# Substitutions in a minibinder against a bacterial TIGR04076 family repeat protein

A phenylalanine on a helix was the landmark of this site on the target, a bacterial repeat protein of the TIGR04076 family. It lay along a stretch of proline, leucine, methionine and histidine side chains, with charged residues nearby.

The target sequence, possibly one domain of the protein: MKKKNVTIILRERRGACACHRGHQVGDRFDYASERGKLCPLAMHVAFPYIDIIRYGGEAPRVRDGRILFSCPDPDVLNIFELVPEEQPDDQE

The starting design, an 87-residue minibinder: GYSIREYIRILRRYKRRVKRLKRNASPYDKRIARALELIIDEHKRRLEDILEEIESGELDEEDEEDAYDYAEDLRENVRLLVKSLAQ

Modelled complex:
């Protein structure tokens, strides 16, 4: 089965402190090639959703339709979006 | 490629390496290392589930190939994350 790639995008930092790993709002991580660059705290939260997405499942979406998760560091609270790669229209 | 039991042993070795790095780490790096231990434990659990499925004999050849591809992806994920911690 072909694995779907995922882009991880840092959308917002809600906490008072800068990210200790130096992640900045607007940073993008291509999961297939750059997954080692993401903070393991964030990866621990994200991996179950990324795994679901990569193998064709549906990750939970917030009210506006985005797939979001937050860094578990309460002083930082980076908000990331997971953006699955688009599927070709020829799947049907 | 590796057998599923070999993948599990590889992840155990990575976890031991993370534990060593954690002992001498700053408070922040201890939190990072702990997160990585949890990731490795979850990946090992997925490998154990794969092993059970393969040993049940219920997977056809294509599904068994997919299971081995997934196991390799789990190993690579752990390798890259552990590499980033050691730098």
């Amino acid at each position: 089965m072909k694995k779907k790639n995922v882009t991880i995008i840092l959308r917002e930092r809600r906490g008072a402190c800068a990210c200790h790993r130096g992640h900045q709002v607007g940073d993008r991580f291509d999961y297939a090639s750059e997954r080692g660059k993401l903070c393991p705290l964030a990866m621990h939260v994200a991996f179950p959703y990324i795994d679901i997405i990569r193998y064709g499942g549906e990750a939970p979406r917030v009210r506006d339709g985005r797939i979001l998760f937050s860094c578990p560091d309460p002083d930082v609270l980076n908000i990331f979006e997971l953006v699955p790669e688009e599927q070709p229209d020829d799947q049907e | 490629g590796y057998s599923i039991r070999e993948y599990i042993r590889i992840l155990r070795r990575y976890k031991r390496r993370v534990k060593r790095l954690k002992r001498n780490a700053s408070p922040y790096d201890k939190r990072i290392a702990r997160a990585l231990e949890l990731i490795i434990d979850e990946h090992k659990r997925r490998l154990e589930d794969i092993l059970e499925e393969i040993e049940s004999g219920e997977l056809d050849e294509e599904d068994e190939e997919d299971a081995y591809d997934y196991a390799e992806d789990l190993r690579e994920n752990v390798r890259l994350l552990v590499k980033s911690l050691a730098q």

All structures and binding effects described here were computed, and none was measured.

The binder met the target with its second and third helices. On helix 2, Y28, I32, A35, L38, I39 and H43 formed a row of packing contacts, while R31 and R46 paired with target D73 and D51, respectively. On helix 3, Y70 reached target D51 and Y55, the binder's own D73 paired with target R35 and R54, and L80, L81 and S84 completed the face.

## Trial 1: A35H+L74E

The binder with A35H+L74E was predicted to bind less avidly than the starting design. Binder A35 had rested against target P40 and L41, while L74 only grazed target F47. The variant could not be placed reliably. Histidine may have crowded the alanine's space, but the two effects were not separated.

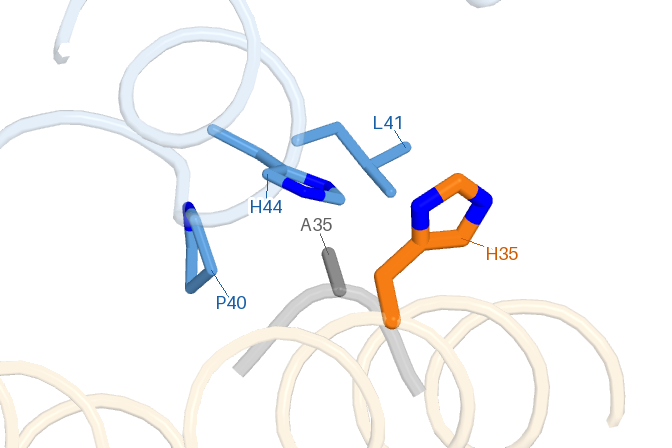
A35H is shown with the old side chain in gray, the new one in orange and target P40, L41 and H44 in blue. In every panel, a dashed line is a polar contact in that particular model; some don't hold up in repeat predictions, and the text doesn't count them.

## Trial 2: Y28N

With Y28N in place, modelled binding was much weaker than for the starting design. The binder's tyrosine had lain against target H20 and R21. No dependable pose emerged for the variant, but the short amide probably could not replace the broad surface of the ring.

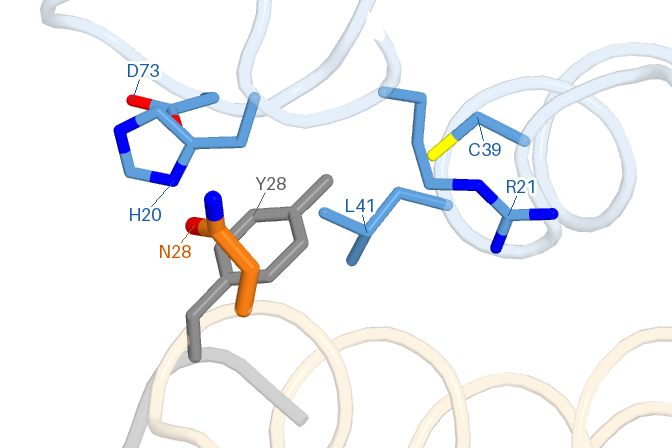
Y28N is overlaid on the earlier design's pose, near target H20, R21, C39 and L41.

## Trial 3: A35E

Predicted affinity for A35E was compromised relative to the starting design. Its contacts were uncertain, but it put a longer, charged side chain where the binder's methyl group had met nonpolar target P40 and L41. Together with the histidine variant, this suggested a spot with little spare room.

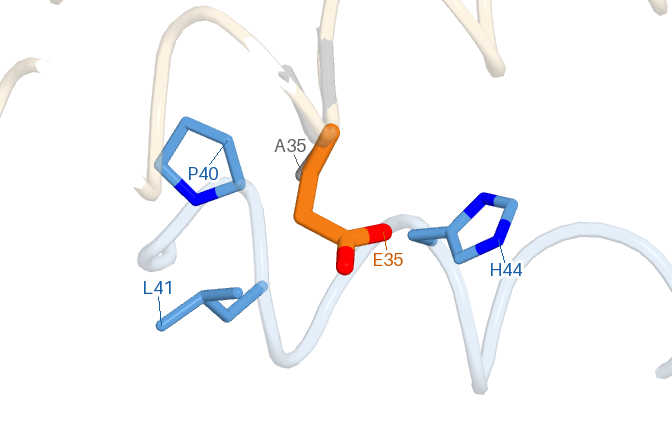
A35E is superimposed on the earlier design's pose beside target P40, L41 and H44.

## Trial 4: L38F

The binder with L38F was expected to hold the target less tightly than the starting design did. Binder L38 had leaned on target H44. An aromatic ring can stack with histidine, but no trustworthy arrangement was found here, and the larger, stiffer side chain may have fitted poorly.

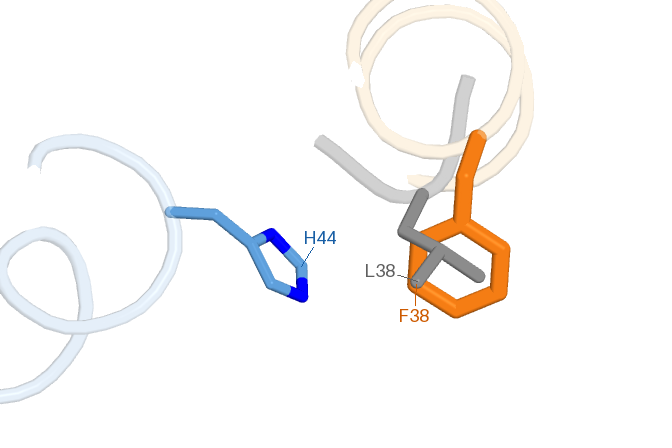
L38F is shown next to target H44.

## Trial 5: H43D

With H43D, computed binding fell far below that of the starting design. Binder H43 had packed against target F47. The variant's position was unresolved, though a likely explanation was that a short, strongly hydrated carboxylate made a poor neighbor for the phenyl ring.

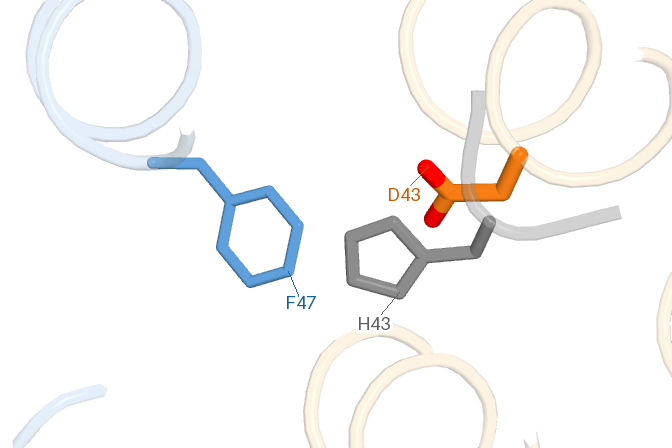
H43D is shown with target F47.

## Trial 6: L38N+E76L+L80M

Predicted affinity for L38N+E76L+L80M was severely compromised compared with the starting design. Binder L38 had contacted target H44, L80 had lain against target R35, and E76 had only brushed that arginine. The substitutions replaced both leucines and removed a negative charge near a positive one. Without a reliable structure or single variants, the loss could not be assigned.

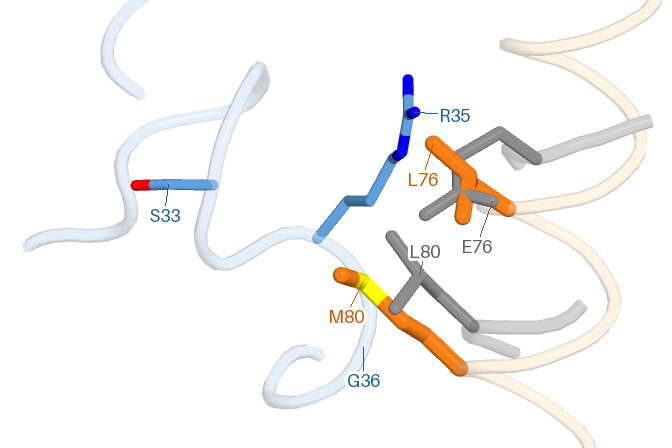
E76L+L80M is shown near target S33, R35 and G36.

## Trial 7: L74H

The binder with L74H was predicted to bind less avidly than the starting design. Binder L74 had made only marginal contact with target F47, and the variant had no clear placement, so contacts did not explain the result. Both histidine and the earlier glutamate were more polar than leucine, which may have mattered for the binder's own packing.

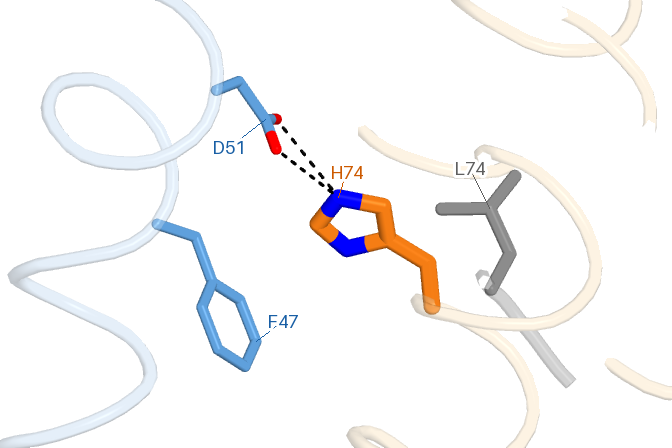
L74H is shown with target F47 and D51.

## Trial 8: R46F+Y70F+D73S

With R46F+Y70F+D73S in place, modelled binding was much weaker than for the starting design. Binder R46 had formed a salt bridge to target D51, Y70 had hydrogen-bonded to the same aspartate, and binder D73 had paired with target R35 and R54. The new contacts were uncertain, but each substitution removed the group responsible for those bonds. Losing them together plausibly left the target's charges without partners.

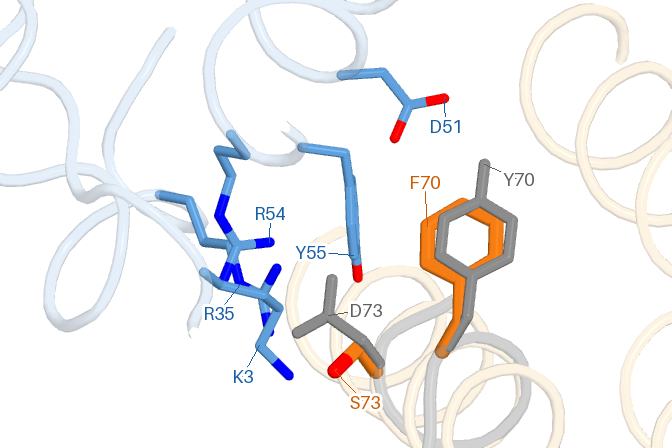
Y70F+D73S is overlaid on the earlier design's pose, among target K3, R35, D51, R54 and Y55.

## Trial 9: E76Q+L80Q

Computed affinity for E76Q+L80Q was sharply reduced from that of the starting design. Both binder positions had bordered target R35, with L80 making the fuller contact. No convincing pose was obtained. The neutral glutamines may have given up packing and a nearby negative charge while offering the arginine little in return.

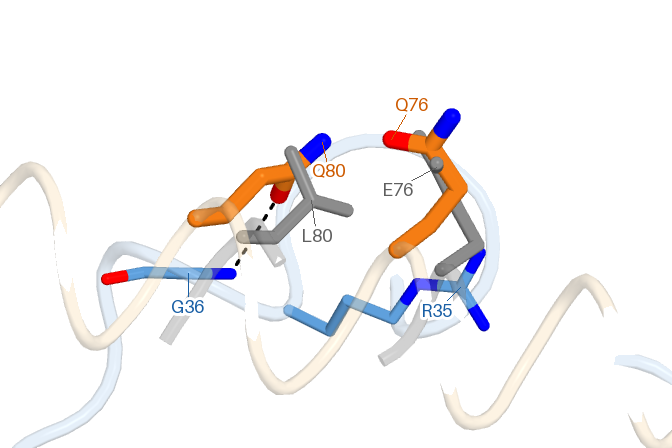
E76Q+L80Q is shown beside target R35 and G36.

## Trial 10: I32E

The binder with I32E was predicted to bind far more avidly than the starting design. Binder I32 had packed against target P40 and L41. Glutamate kept both contacts, and also lay against target R21 and formed a salt bridge with it. Its methylene groups apparently supplied enough nonpolar surface while its tip reached the charge.

Elsewhere, binder D73 gained a salt bridge to target K3, and S84 a hydrogen bond to target R21. I32E was carried forward.

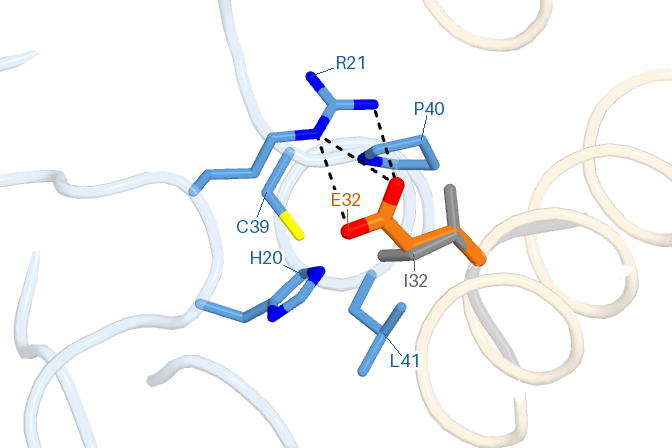
I32E is shown among target H20, R21, C39, P40 and L41.

## Trial 11: R46G+E76S

With R46G+E76S added, predicted binding was much weaker than for the best design so far, the I32E variant. Binder R46 had rested on target F47 and paired with D51, whereas E76 had scarcely reached target R35. The complex could not be modelled with confidence. Glycine removed the contacting side chain and may have loosened helix 2, although a contribution from E76S could not be excluded.

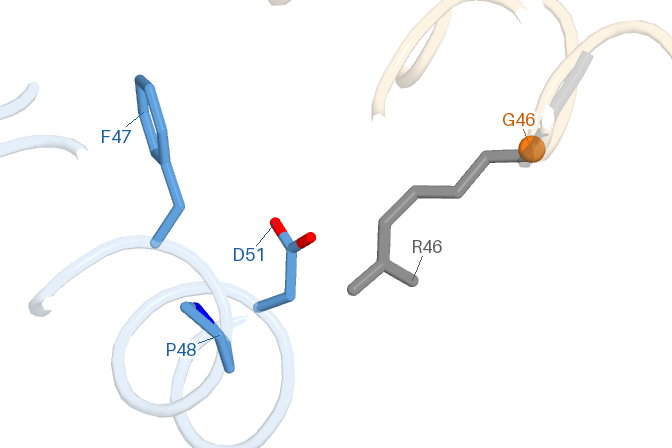
R46G is shown with target F47, P48 and D51.

## Trial 12: L38Q+S84D

Predicted affinity for L38Q+S84D was improved over the best design so far. Binder Q38 kept leucine's packing against target H44 and added a hydrogen bond to it. Binder S84 had hydrogen-bonded to target R21 and the backbone of G36; aspartate instead made a salt bridge to R21 and packed against G36.

Target R21 thus acquired another acidic partner, though either substitution could have supplied the gain. Both were carried forward alongside I32E.

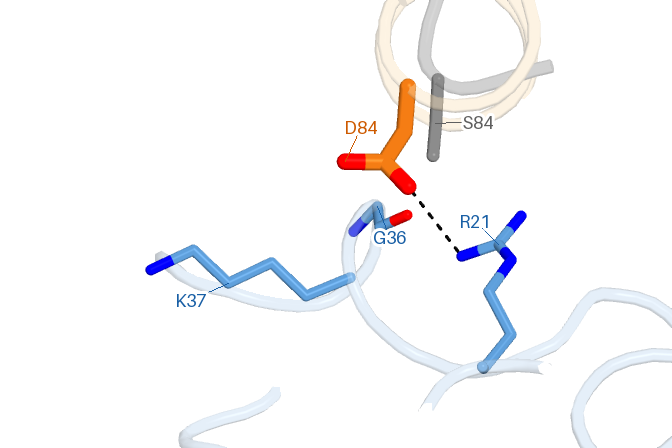
S84D is shown near target R21, G36 and K37.

## Trial 13: E32K+Q38E+D73N

The binder with E32K+Q38E+D73N was expected to bind far less avidly than the best design so far. E32K reversed the charge facing target R21, Q38E put an acid beside target H44, and D73N neutralized the binder's partner for target K3, R35 and R54. The new geometry was uncertain. Poorer charge matching was a plausible cause, but no single substitution could be blamed.

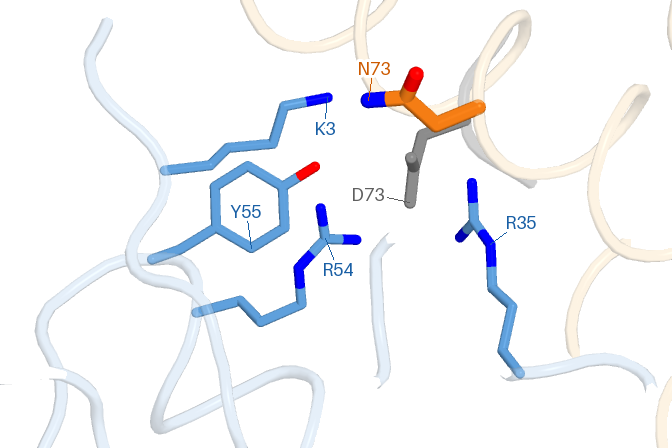
Binder D73N is superimposed on the earlier design's pose, with target K3, R35, R54 and Y55.

## Trial 14: H43W+R46V+N77V

With H43W+R46V+N77V in place, computed binding was much weaker than for the best design so far. Binder H43 and R46 had both touched target F47, R46 had paired with target D51, and N77 had rested against target R35. The variant yielded no reliable pose. Tryptophan's bulk, the lost charge and valine's modest helix propensity were all possible contributors.

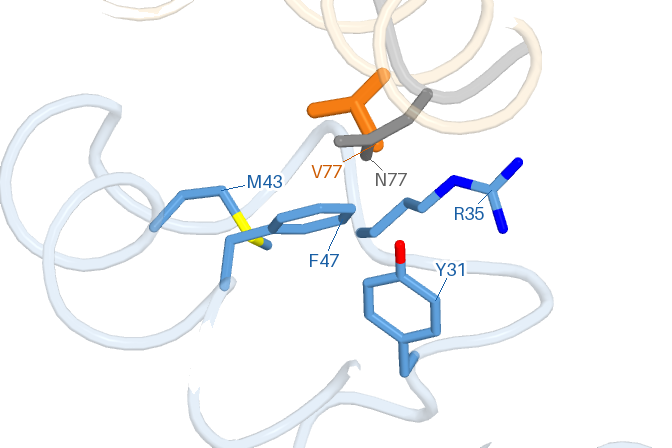
N77V is shown among target Y31, R35, M43 and F47.

## Trial 15: R46K

Predicted affinity for R46K was essentially unaltered from the best design so far. The binder's lysine kept the salt bridge to target D51 but lost arginine's packing against F47. This suggested that the packing was dispensable as long as a long, positive side chain remained. The substitution was not carried forward.

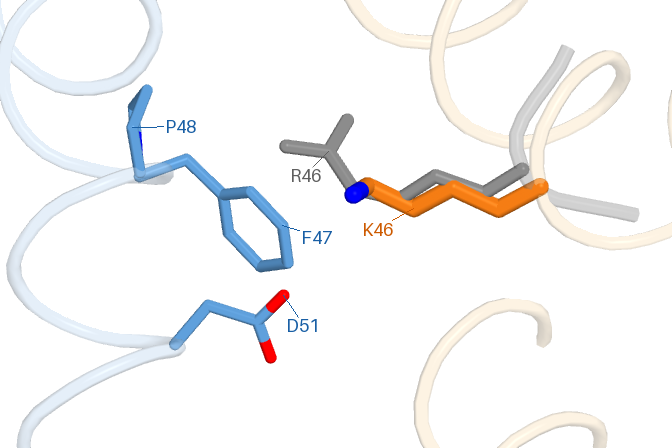
R46K is shown beside target F47, P48 and D51.

## Trial 16: D66V+Y70R+L80D

The binder with D66V+Y70R+L80D was predicted to bind more avidly than the best design so far. Binder D66 had touched target M1, whereas valine lay against target Y55. Binder R70 preserved tyrosine's packing against target D51 and Y55 and replaced its hydrogen bond to D51 with a salt bridge. Binder D80 stayed against target R35 and added a salt bridge that leucine could not make.

Neighboring contacts shifted too. Binder D73 and N77 gained hydrogen bonds to target Y31, and E76 paired with target R35. The salt bridges from binder R46 to target D51 and from binder D73 to target K3 were lost, as was N77's packing against target R35. Better overall charge matching may have outweighed these losses, but the substitutions were not isolated. All three were kept.

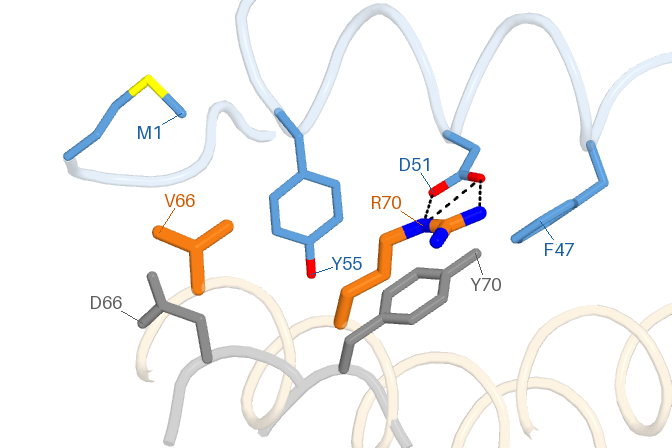
D66V+Y70R is shown with target M1, F47, D51 and Y55.

## The resulting design: I32E+L38Q+D66V+Y70R+L80D+S84D

The best design overall had a confidently modelled interface and was predicted to bind far more strongly than the starting design.

Its sequence: GYSIREYIRILRRYKRRVKRLKRNASPYDKREARALEQIIDEHKRRLEDILEEIESGELDEEDEEVAYDRAEDLRENVRDLVKDLAQ

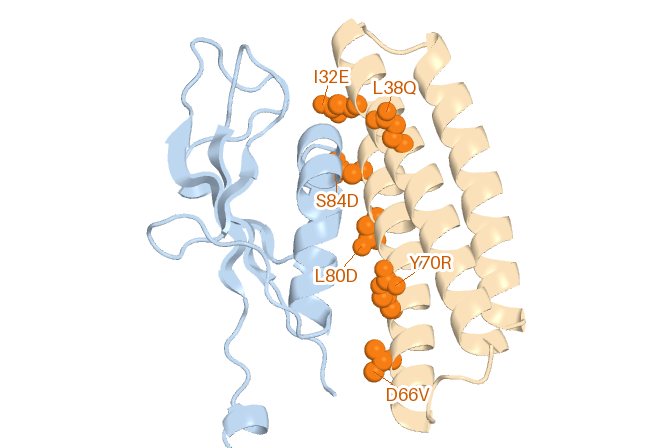
The whole final complex is shown with the target in pale blue, the binder in pale orange and the side chains that differ from the start as orange spheres.

## What the target wanted from a binder

The predictions favored acidic side chains facing the target's arginines. The clearest case was binder E32, which reached target R21 while still covering P40 and L41. Binder D84 against target R21 and D80 against target R35 fitted the same pattern, although each arrived with other substitutions. In the final model, binder D73 and E76 also engaged target R35, and D73 reached R54 as well. Binder R79 remained close to target R35, a possible repulsion that went untested.

Opposite target D51, the favored designs supplied a positive side chain, from binder position 46 or, finally, R70. They also placed binder V66 against target Y55 and Q38 against target H44, though in the final model the hydrogen bond to H44 came from binder E42.

Among the packing positions, the predictions favored keeping the rings of binder Y28 against target H20 and H43 against target F47, a small A35 against target P40 and L41, and a nonpolar L74 near target F47. Binder I39 and L81 covered target M43, and R31 paired with target D73, but these were never varied.

The predictions argued against enlarging or charging binder position 35, putting phenylalanine at 38, or removing several charge partners at once. Acids were favored where a target arginine could meet them, and disfavored at binder positions 35 and 43, which faced nonpolar side chains.